Substitutions in a nanobody against a NIPSNAP family protein

The target was a NIPSNAP family protein from Pseudomonadota, or possibly one domain of it. Its binding site spanned a helical face, the neighbouring strands and nearby loops.

Target sequence: MLYDVRTYTCRAGTLKKHLSLYAQSGFDIQRHHLGEPLAYLQTETGNVNSYTHIWIYQNAADREQRRATLQRDPKWQDYLMESAQAGYLLSQETRLMVPTSFFKP

The binder was a 119-residue nanobody, starting from this sequence: QVQLQESGGGLVQAGGSLRLSCAASGYSISTSLIAWYRQAPGKEREFVAAINDSGGTKYADSVKGRFTISRDNAKNTVYLQMNSLKPEDTAVYYCAAFDVPVSKKGNYWGQGTQVTVSS

A model of the two together, with the target as the first chain:
């Protein structure tokens, strides 16, 4: 199993607005193509203008295929345009991870 | 490795024109949305324009009719044509890529290019 751990940082004071836009316009579309996320967490301490979300794939090929179907969805493209116009996002970081042998989430 | 490199900034007199380029490497821009933002000293970064993979465009109200975003997939580059420039357009201009299909780390932002419009 392959875990795609994504941390996004928003401009100060805009995290709530971004998450509302995503919840309204992006989450269901992304979930339709990628499946249920493992987690969707906002940062409680430290960089409180950030959130982390985790997606699960069988392998890198599965991730590539499912993300390709997402990219071709016009509703996802509309969300991305809406997000770009809003301008809340400053940066993103992605880490691809595998479970340790002693513990599988 | 996905990288974005802005170029084409400089000093120009009010009423003049500049064309900014955002050249991508490490992936094909044909599958992603590219947006331009700008940040003036002491101000927050603001949206300027975006172009999606189908050629659809959006513009900030402050630049509509003066700026044109376009893409050249063969050169893997997005352009921002800036006409009728005003001193208020003075800023560092950044391009950004959204929802890049390949797995990459770090930011999908360029380093920025300075545009200075003198009166």
């Amino acid at each position: 199993m392959l875990y795609d751990v994504r941390t996004y940082t928003c401009r100060a004071g805009t995290l709530k607005k971004h998450l509302s836009l995503y919840a309204q316009s992006g989450f269901d579309i992304q979930r339709h193509h990628l499946g249920e996320p493992l987690a969707y967490l906002q940062t409680e301490t430290g960089n409180v203008n950030s959130y982390t979300h985790i997606w699960i794939y069988q392998n890198a090929a599965d991730r590539e295929q499912r993300r390709a179907t997402l990219q071709r969805d016009p509703k996802w493209q509309d969300y991305l345009m809406e997000s770009a116009q809003a301008g809340y996002l400053l940066s993103q970081e992605t880490r691809l991870m595998v479970p340790t042998s002693f513990f599988k989430p | 490795q996905v990288q974005l490199q802005e170029s084409g900034g400089g000093l120009v007199q009010a009423g003049g024109s500049l064309r900014l380029s955002c050249a991508a490497s490490g992936y094909s821009i044909s599958t992603s949305l590219i947006a331009w933002y700008r940040q003036a000293p002491g101000k927050e970064r603001e949206f300027v324009a975006a172009i999606n993979d189908s050629g659809g465009t959006k513009y900030a109200d402050s630049v509509k009719g003066r700026f044109t975003i376009s893409r050249d997939n063969a050169k893997n580059t997005v352009y921002l044509q800036m006409n009728s420039l005003k001193p208020e357009d003075t800023a560092v201009y950044y391009c950004a890529a959204f929802d890049v299909p390949v797995s990459k780390k770090g930011n999908y932002w360029g380093q920025g290019t300075q545009v200075t419009v003198s009166s």

All structures and binding effects described here were computed, and none was measured. Residues are numbered sequentially along each chain, without an antibody numbering scheme. Each mutant was made from, and compared with, the parent sequence, meaning the best design up to that point.

Alanine 50 to tryptophan, in CDR2, was evaluated for binding, and the prediction was strongly unfavorable. Ala50 had rested against target Met81, whereas the mutant could not be placed reliably on the target. The indole probably needed far more room than the methyl group had occupied.

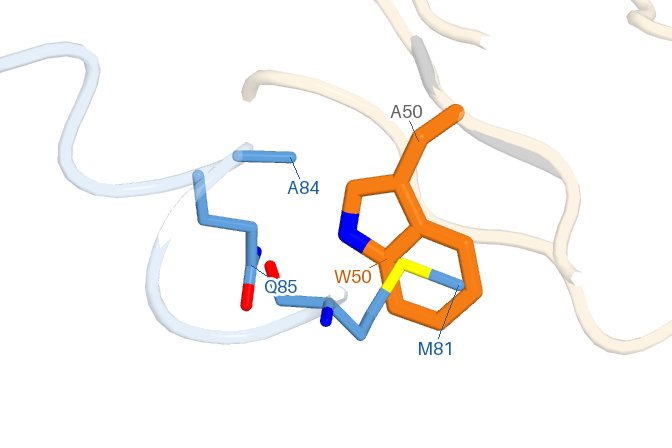
Alanine 50 (gray) to tryptophan (orange), overlaid on the parent pose, with target Met81, Ala84 and Gln85 in blue. Throughout, dashed lines are the polar contacts of just the one model drawn; only those that persist from model to model count as bonds in the text.

The lysine 58 to tyrosine mutant was expected to bind about as well as the parent sequence. Both side chains lay against target Met81 and Gln85, so a ring could apparently stand in for lysine's aliphatic stem. A new hydrogen bond from the backbone of binder Val102 to target Thr94 brought no clear benefit, and Lys58 stayed.

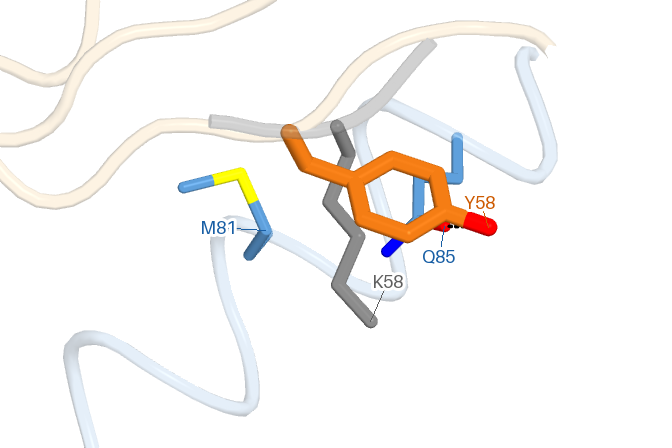
Lysine 58 to tyrosine, with target Met81 and Gln85.

Predicted affinity fell sharply for leucine 33 to lysine, in CDR1. The leucine had covered target Leu80 and Met81, and with lysine no dependable binding arrangement emerged. Burying a charge against these hydrophobic side chains was the likely cost.

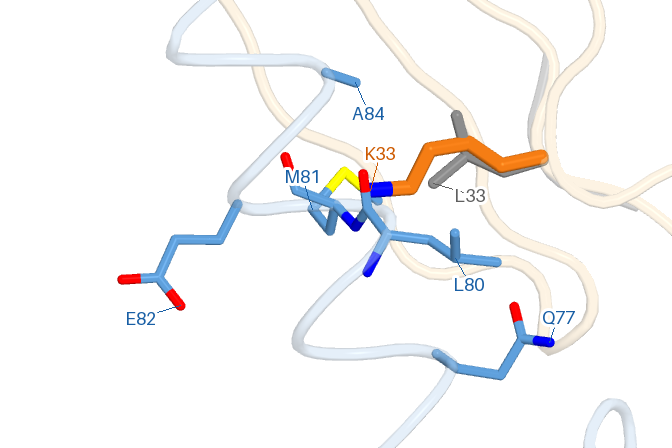
Leucine 33 to lysine, overlaid on the parent pose near target Leu80 and Met81.

With isoleucine 51 changed to methionine, the computed verdict was essentially no change. Either CDR2 side chain only grazed target Met81, leaving little to gain or lose, and the isoleucine was retained.

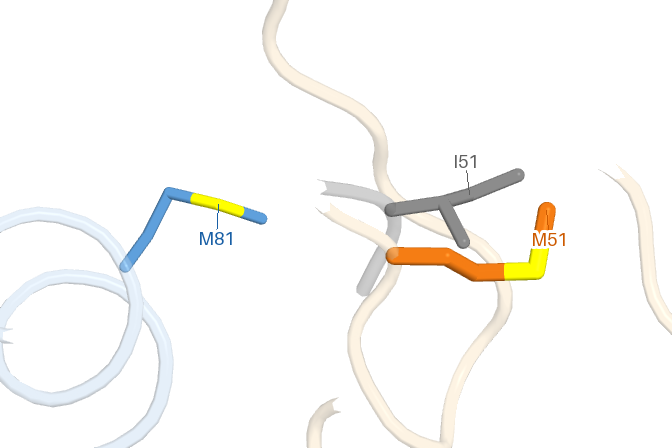
Isoleucine 51 to methionine, with target Met81.

For alanine 50 to asparagine, the predicted effect on binding was very unfavorable. Alanine's contact with target Met81 gave way to a complex too uncertain to interpret. Asparagine is much smaller than tryptophan, which suggested that even modest extra bulk, at least when polar, was poorly accommodated here.

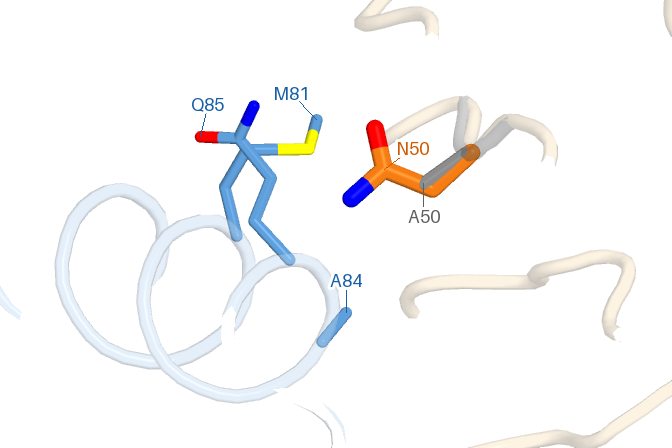
Alanine 50 to asparagine, overlaid on the parent pose near target Met81, Ala84 and Gln85.

The aspartate 53 to proline mutant was expected to bind more tightly than the parent sequence. Both residues leaned on target Gln77, but neighbouring binder Ser54 now hydrogen-bonded to that glutamine. Binder Arg45 gained a bond to the backbone of target Gly87, though it also approached the like-charged target Arg11. Binder Asp99 lost a hydrogen bond to target Gln71, and binder Trp109 its packing against target Leu90. Proline restricts the backbone and may have held CDR2 in a suitable shape. Pro53 was carried forward.

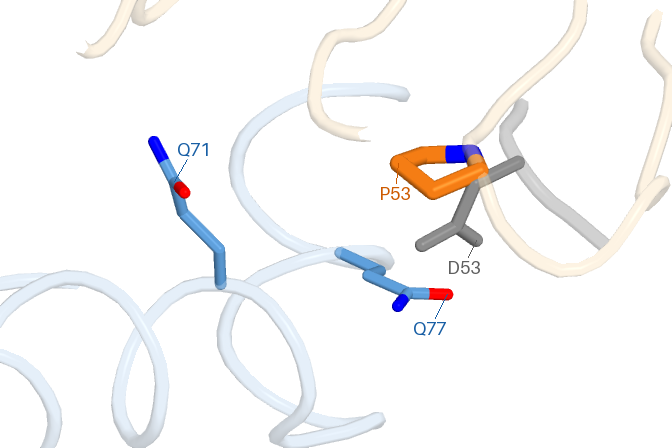
Aspartate 53 to proline, with target Gln71 and Gln77.

Predicted affinity dropped steeply for leucine 33 to phenylalanine. The ring kept the contacts with target Leu80 and Met81 and reached Ala84, and binder Asp99 gained a salt bridge to target Arg6. However, binder Asn52 came away from target Met81. The contacts alone did not explain so large a loss, though the ring may have crowded a close fit.

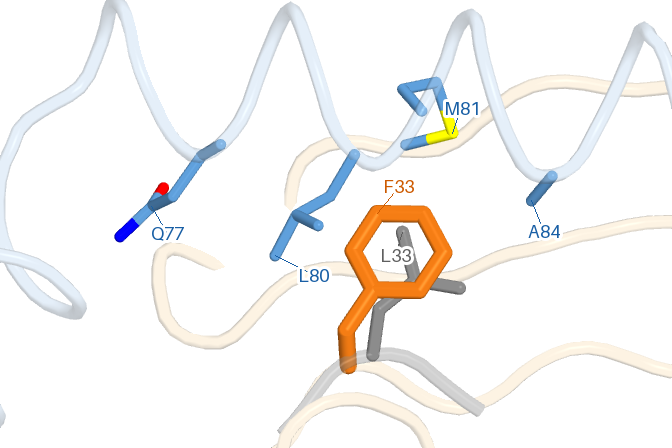
Leucine 33 to phenylalanine, with target Gln77, Leu80, Met81 and Ala84.

When asparagine 52 was changed to tyrosine, the modelled verdict was severe impairment. Tyrosine preserved the contact with target Met81 and extended to Gln77, which lost its hydrogen bond to binder Ser54. The larger side chain plausibly disturbed the seating of CDR2 on the helix.

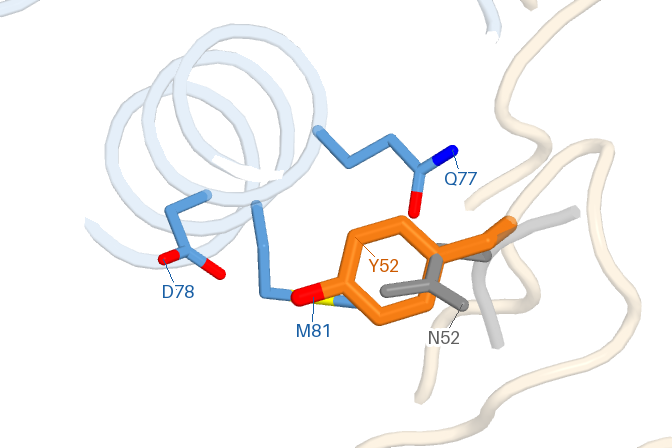
Asparagine 52 to tyrosine, with target Gln77, Asp78 and Met81.

Tyrosine 108 to phenylalanine, in CDR3, was assessed next, and the prediction was neutral. Tyrosine had touched target Gln92, while phenylalanine found no lasting partner, and binder Arg45 lost its bond to target Gly87. Neither interaction seemed to contribute much, and the parent sequence stood.

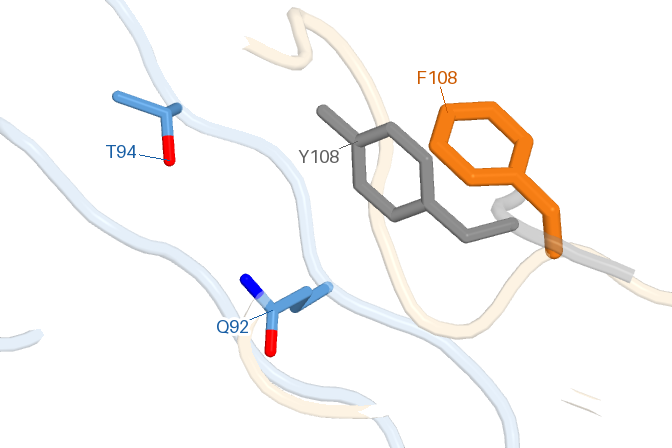
Tyrosine 108 to phenylalanine, with target Gln92 and Thr94.

The serine 103 to glycine mutant was predicted to hold the target more tightly than the parent sequence. Serine had sat against target Leu96; glycine instead hydrogen-bonded to target Thr94, including a main-chain to main-chain bond. Binder Phe98 also met target Leu89, and target Arg6 gained a salt bridge with binder Asp99 and a hydrogen bond with the backbone of binder Val100. Glycine's conformational freedom probably let CDR3 settle along the target strand. Gly103 joined Pro53 in the parent sequence.

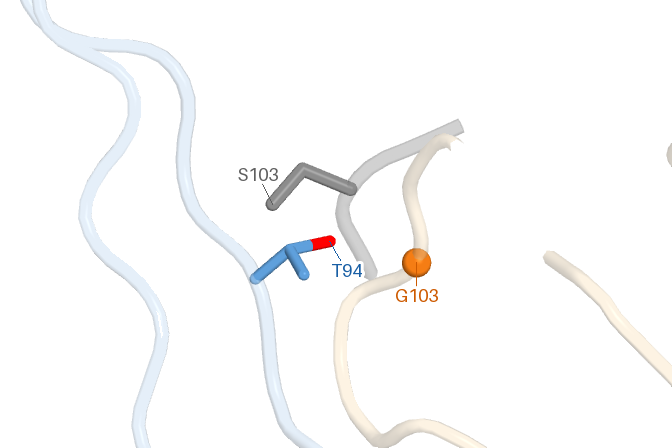
Serine 103 to glycine near target Thr94, with the earlier binder overlaid on the new pose.

Predicted affinity stayed about the same for valine 100 to leucine, which was not kept. Both residues contacted target Gln92 and bonded to target Arg6 through the backbone, with leucine adding a backbone bond to target Arg67. Such bonds need no particular side chain, which may account for the tolerance.

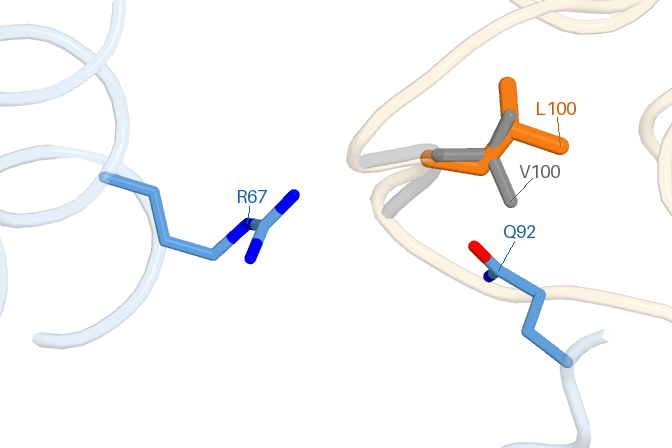
Valine 100 to leucine, with target Arg67 and Gln92.

With alanine 35 changed to valine, in CDR1, the computed verdict was impairment. Valine pressed on target Ala84, which alanine had scarcely reached. The backbones of binder Val102 and Lys104 gained bonds to target Thr94, but binder Asp99 and Val100 both lost hold of target Arg6. The added bulk may have shifted the nanobody on the site.

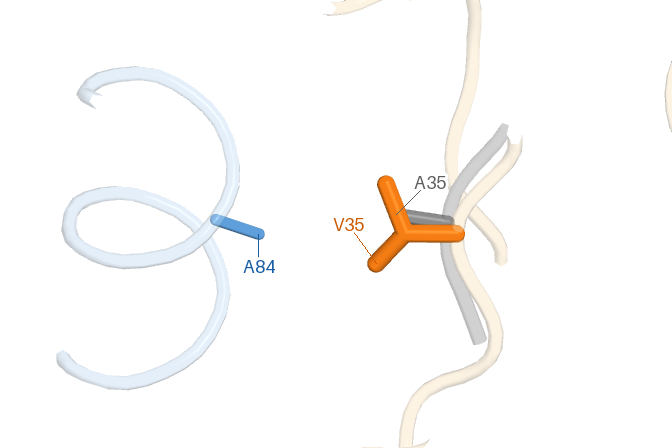
Alanine 35 to valine, with target Ala84.

Aspartate 99 to arginine, in CDR3, was evaluated, and the prediction was unfavorable. Aspartate had formed salt bridges with target Arg6 and Arg67, hydrogen-bonded to Trp76, and nestled against Trp76 and Leu80. Arginine merely brushed target Gln92, and the backbone bonds from binder Val100 and Pro101 to target Arg6 and Arg63 disappeared. A positive charge was presumably repelled by this arginine-rich patch.

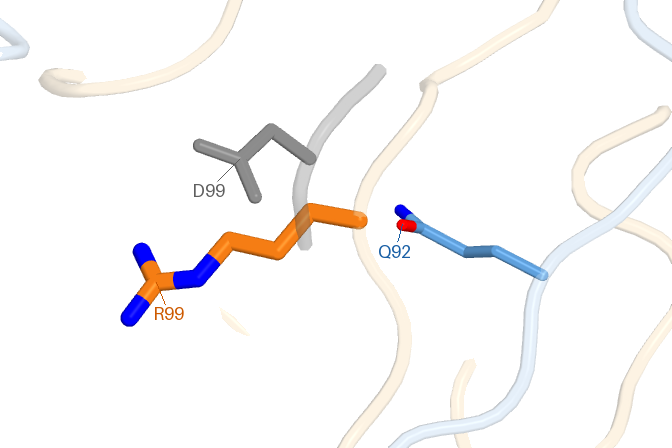
Aspartate 99 to arginine near target Gln92, with the earlier binder overlaid on the new pose.

The aspartate 99 to serine mutant was expected to bind less tightly than the parent sequence. Serine made no salt bridges and only skimmed target Gln71, Trp76 and Leu80, and the same neighbouring backbone bonds were lost. Since a small neutral residue also fell short, the carboxylate itself appeared to matter.

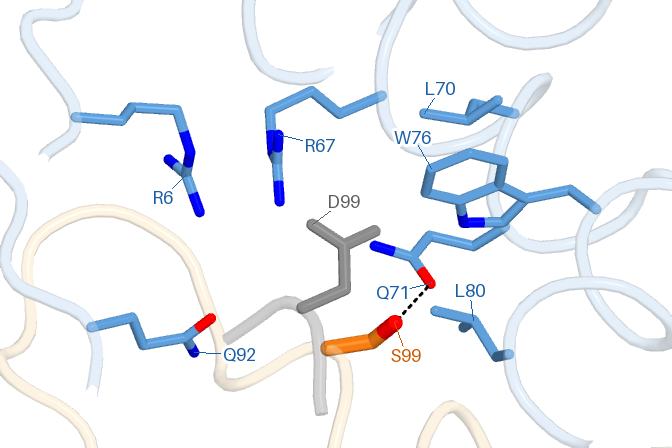
Aspartate 99 to serine, with target Arg6, Arg67, Gln71, Trp76 and Leu80.

Predicted affinity was little changed for valine 100 to histidine. Histidine gave up valine's packing against target Gln92, while its backbone kept the bond to target Arg6 and added one to Arg67. Binder Lys58 slipped off target Gln85. As with leucine, the main chain seemed more important than the side chain, and Val100 remained.

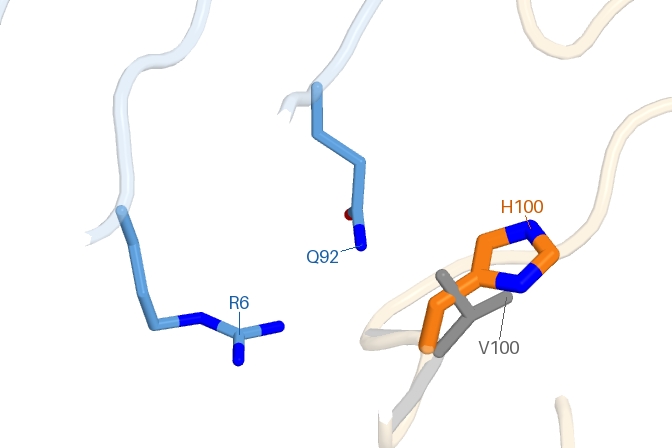
Valine 100 to histidine, with target Arg6 and Gln92.

When asparagine 107 was changed to leucine, the modelled verdict was improvement. Asparagine had made no persistent contact, whereas leucine lay across target Leu89, Ser91 and Gln92 and bonded to Gln92 through its backbone. Binder Lys104 and Gly106 added backbone bonds to target Thr94 and Gln92, respectively. Binder Phe98 left target Leu89, and binder Asp99 lost its salt bridge to target Arg6 and traded packing on target Trp76 for Gln71. A hydrophobic anchor beside the strand probably outweighed those losses. Leu107 entered the parent sequence.

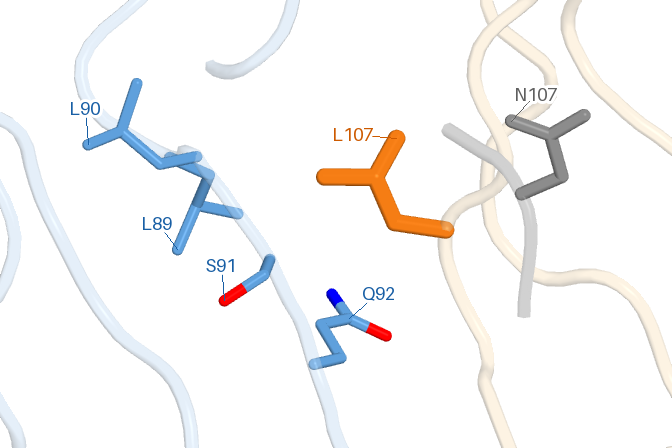
Asparagine 107 to leucine near target Leu89, Leu90, Ser91 and Gln92, with the earlier binder overlaid on the new pose.

For leucine 33 to tryptophan, the predicted effect was strongly unfavorable. The indole still covered target Leu80 and Met81, and it both touched and hydrogen-bonded to Gln77. Binder Ser54 lost its own bond to that glutamine, however, and binder Gly106 its bond to target Gln92. As with phenylalanine, a larger residue apparently made contacts at the expense of the surrounding fit.

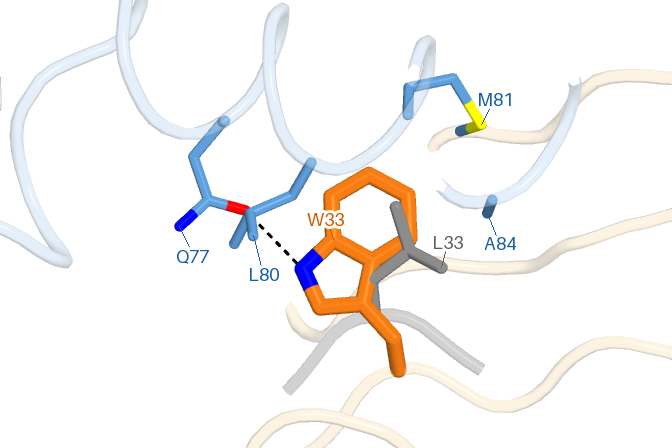
Leucine 33 to tryptophan, with target Gln77, Leu80, Met81 and Ala84.

The best design of the series combined aspartate 53 to proline, serine 103 to glycine and asparagine 107 to leucine. It ranked far above the starting nanobody in predicted binding, and its interface was modelled with confidence.

Final sequence: QVQLQESGGGLVQAGGSLRLSCAASGYSISTSLIAWYRQAPGKEREFVAAINPSGGTKYADSVKGRFTISRDNAKNTVYLQMNSLKPEDTAVYYCAAFDVPVGKKGLYWGQGTQVTVSS

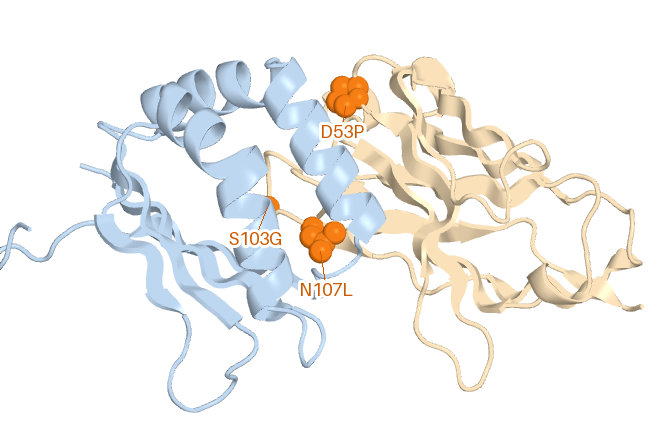
The final complex, with the target pale blue, the binder pale orange and the side chains that differ from the start as orange spheres.

Over the target helix bearing Leu80 and Met81, the predictions favored a close fit from binder Leu33, Ala50 and Asn52, with a small Ala35 near target Ala84 and Pro53 and Ser54 at target Gln77. In CDR3 they favored an acidic residue at 99 facing target Arg67, glycine at 103, probably to let the loop's backbone pair with target Thr94, and hydrophobic leucine at 107 against target Leu89 and the adjoining strand. Binder framework residues Tyr37, Glu44, Phe47 and Trp109 also contacted the target but were never varied, while binder positions 51, 58, 100 and 108 tolerated the substitutions tried. The changes to avoid in the binder, according to the predictions, were lysine or an aromatic ring at 33, larger side chains at 35, 50 or 52, and loss of the carboxylate at 99.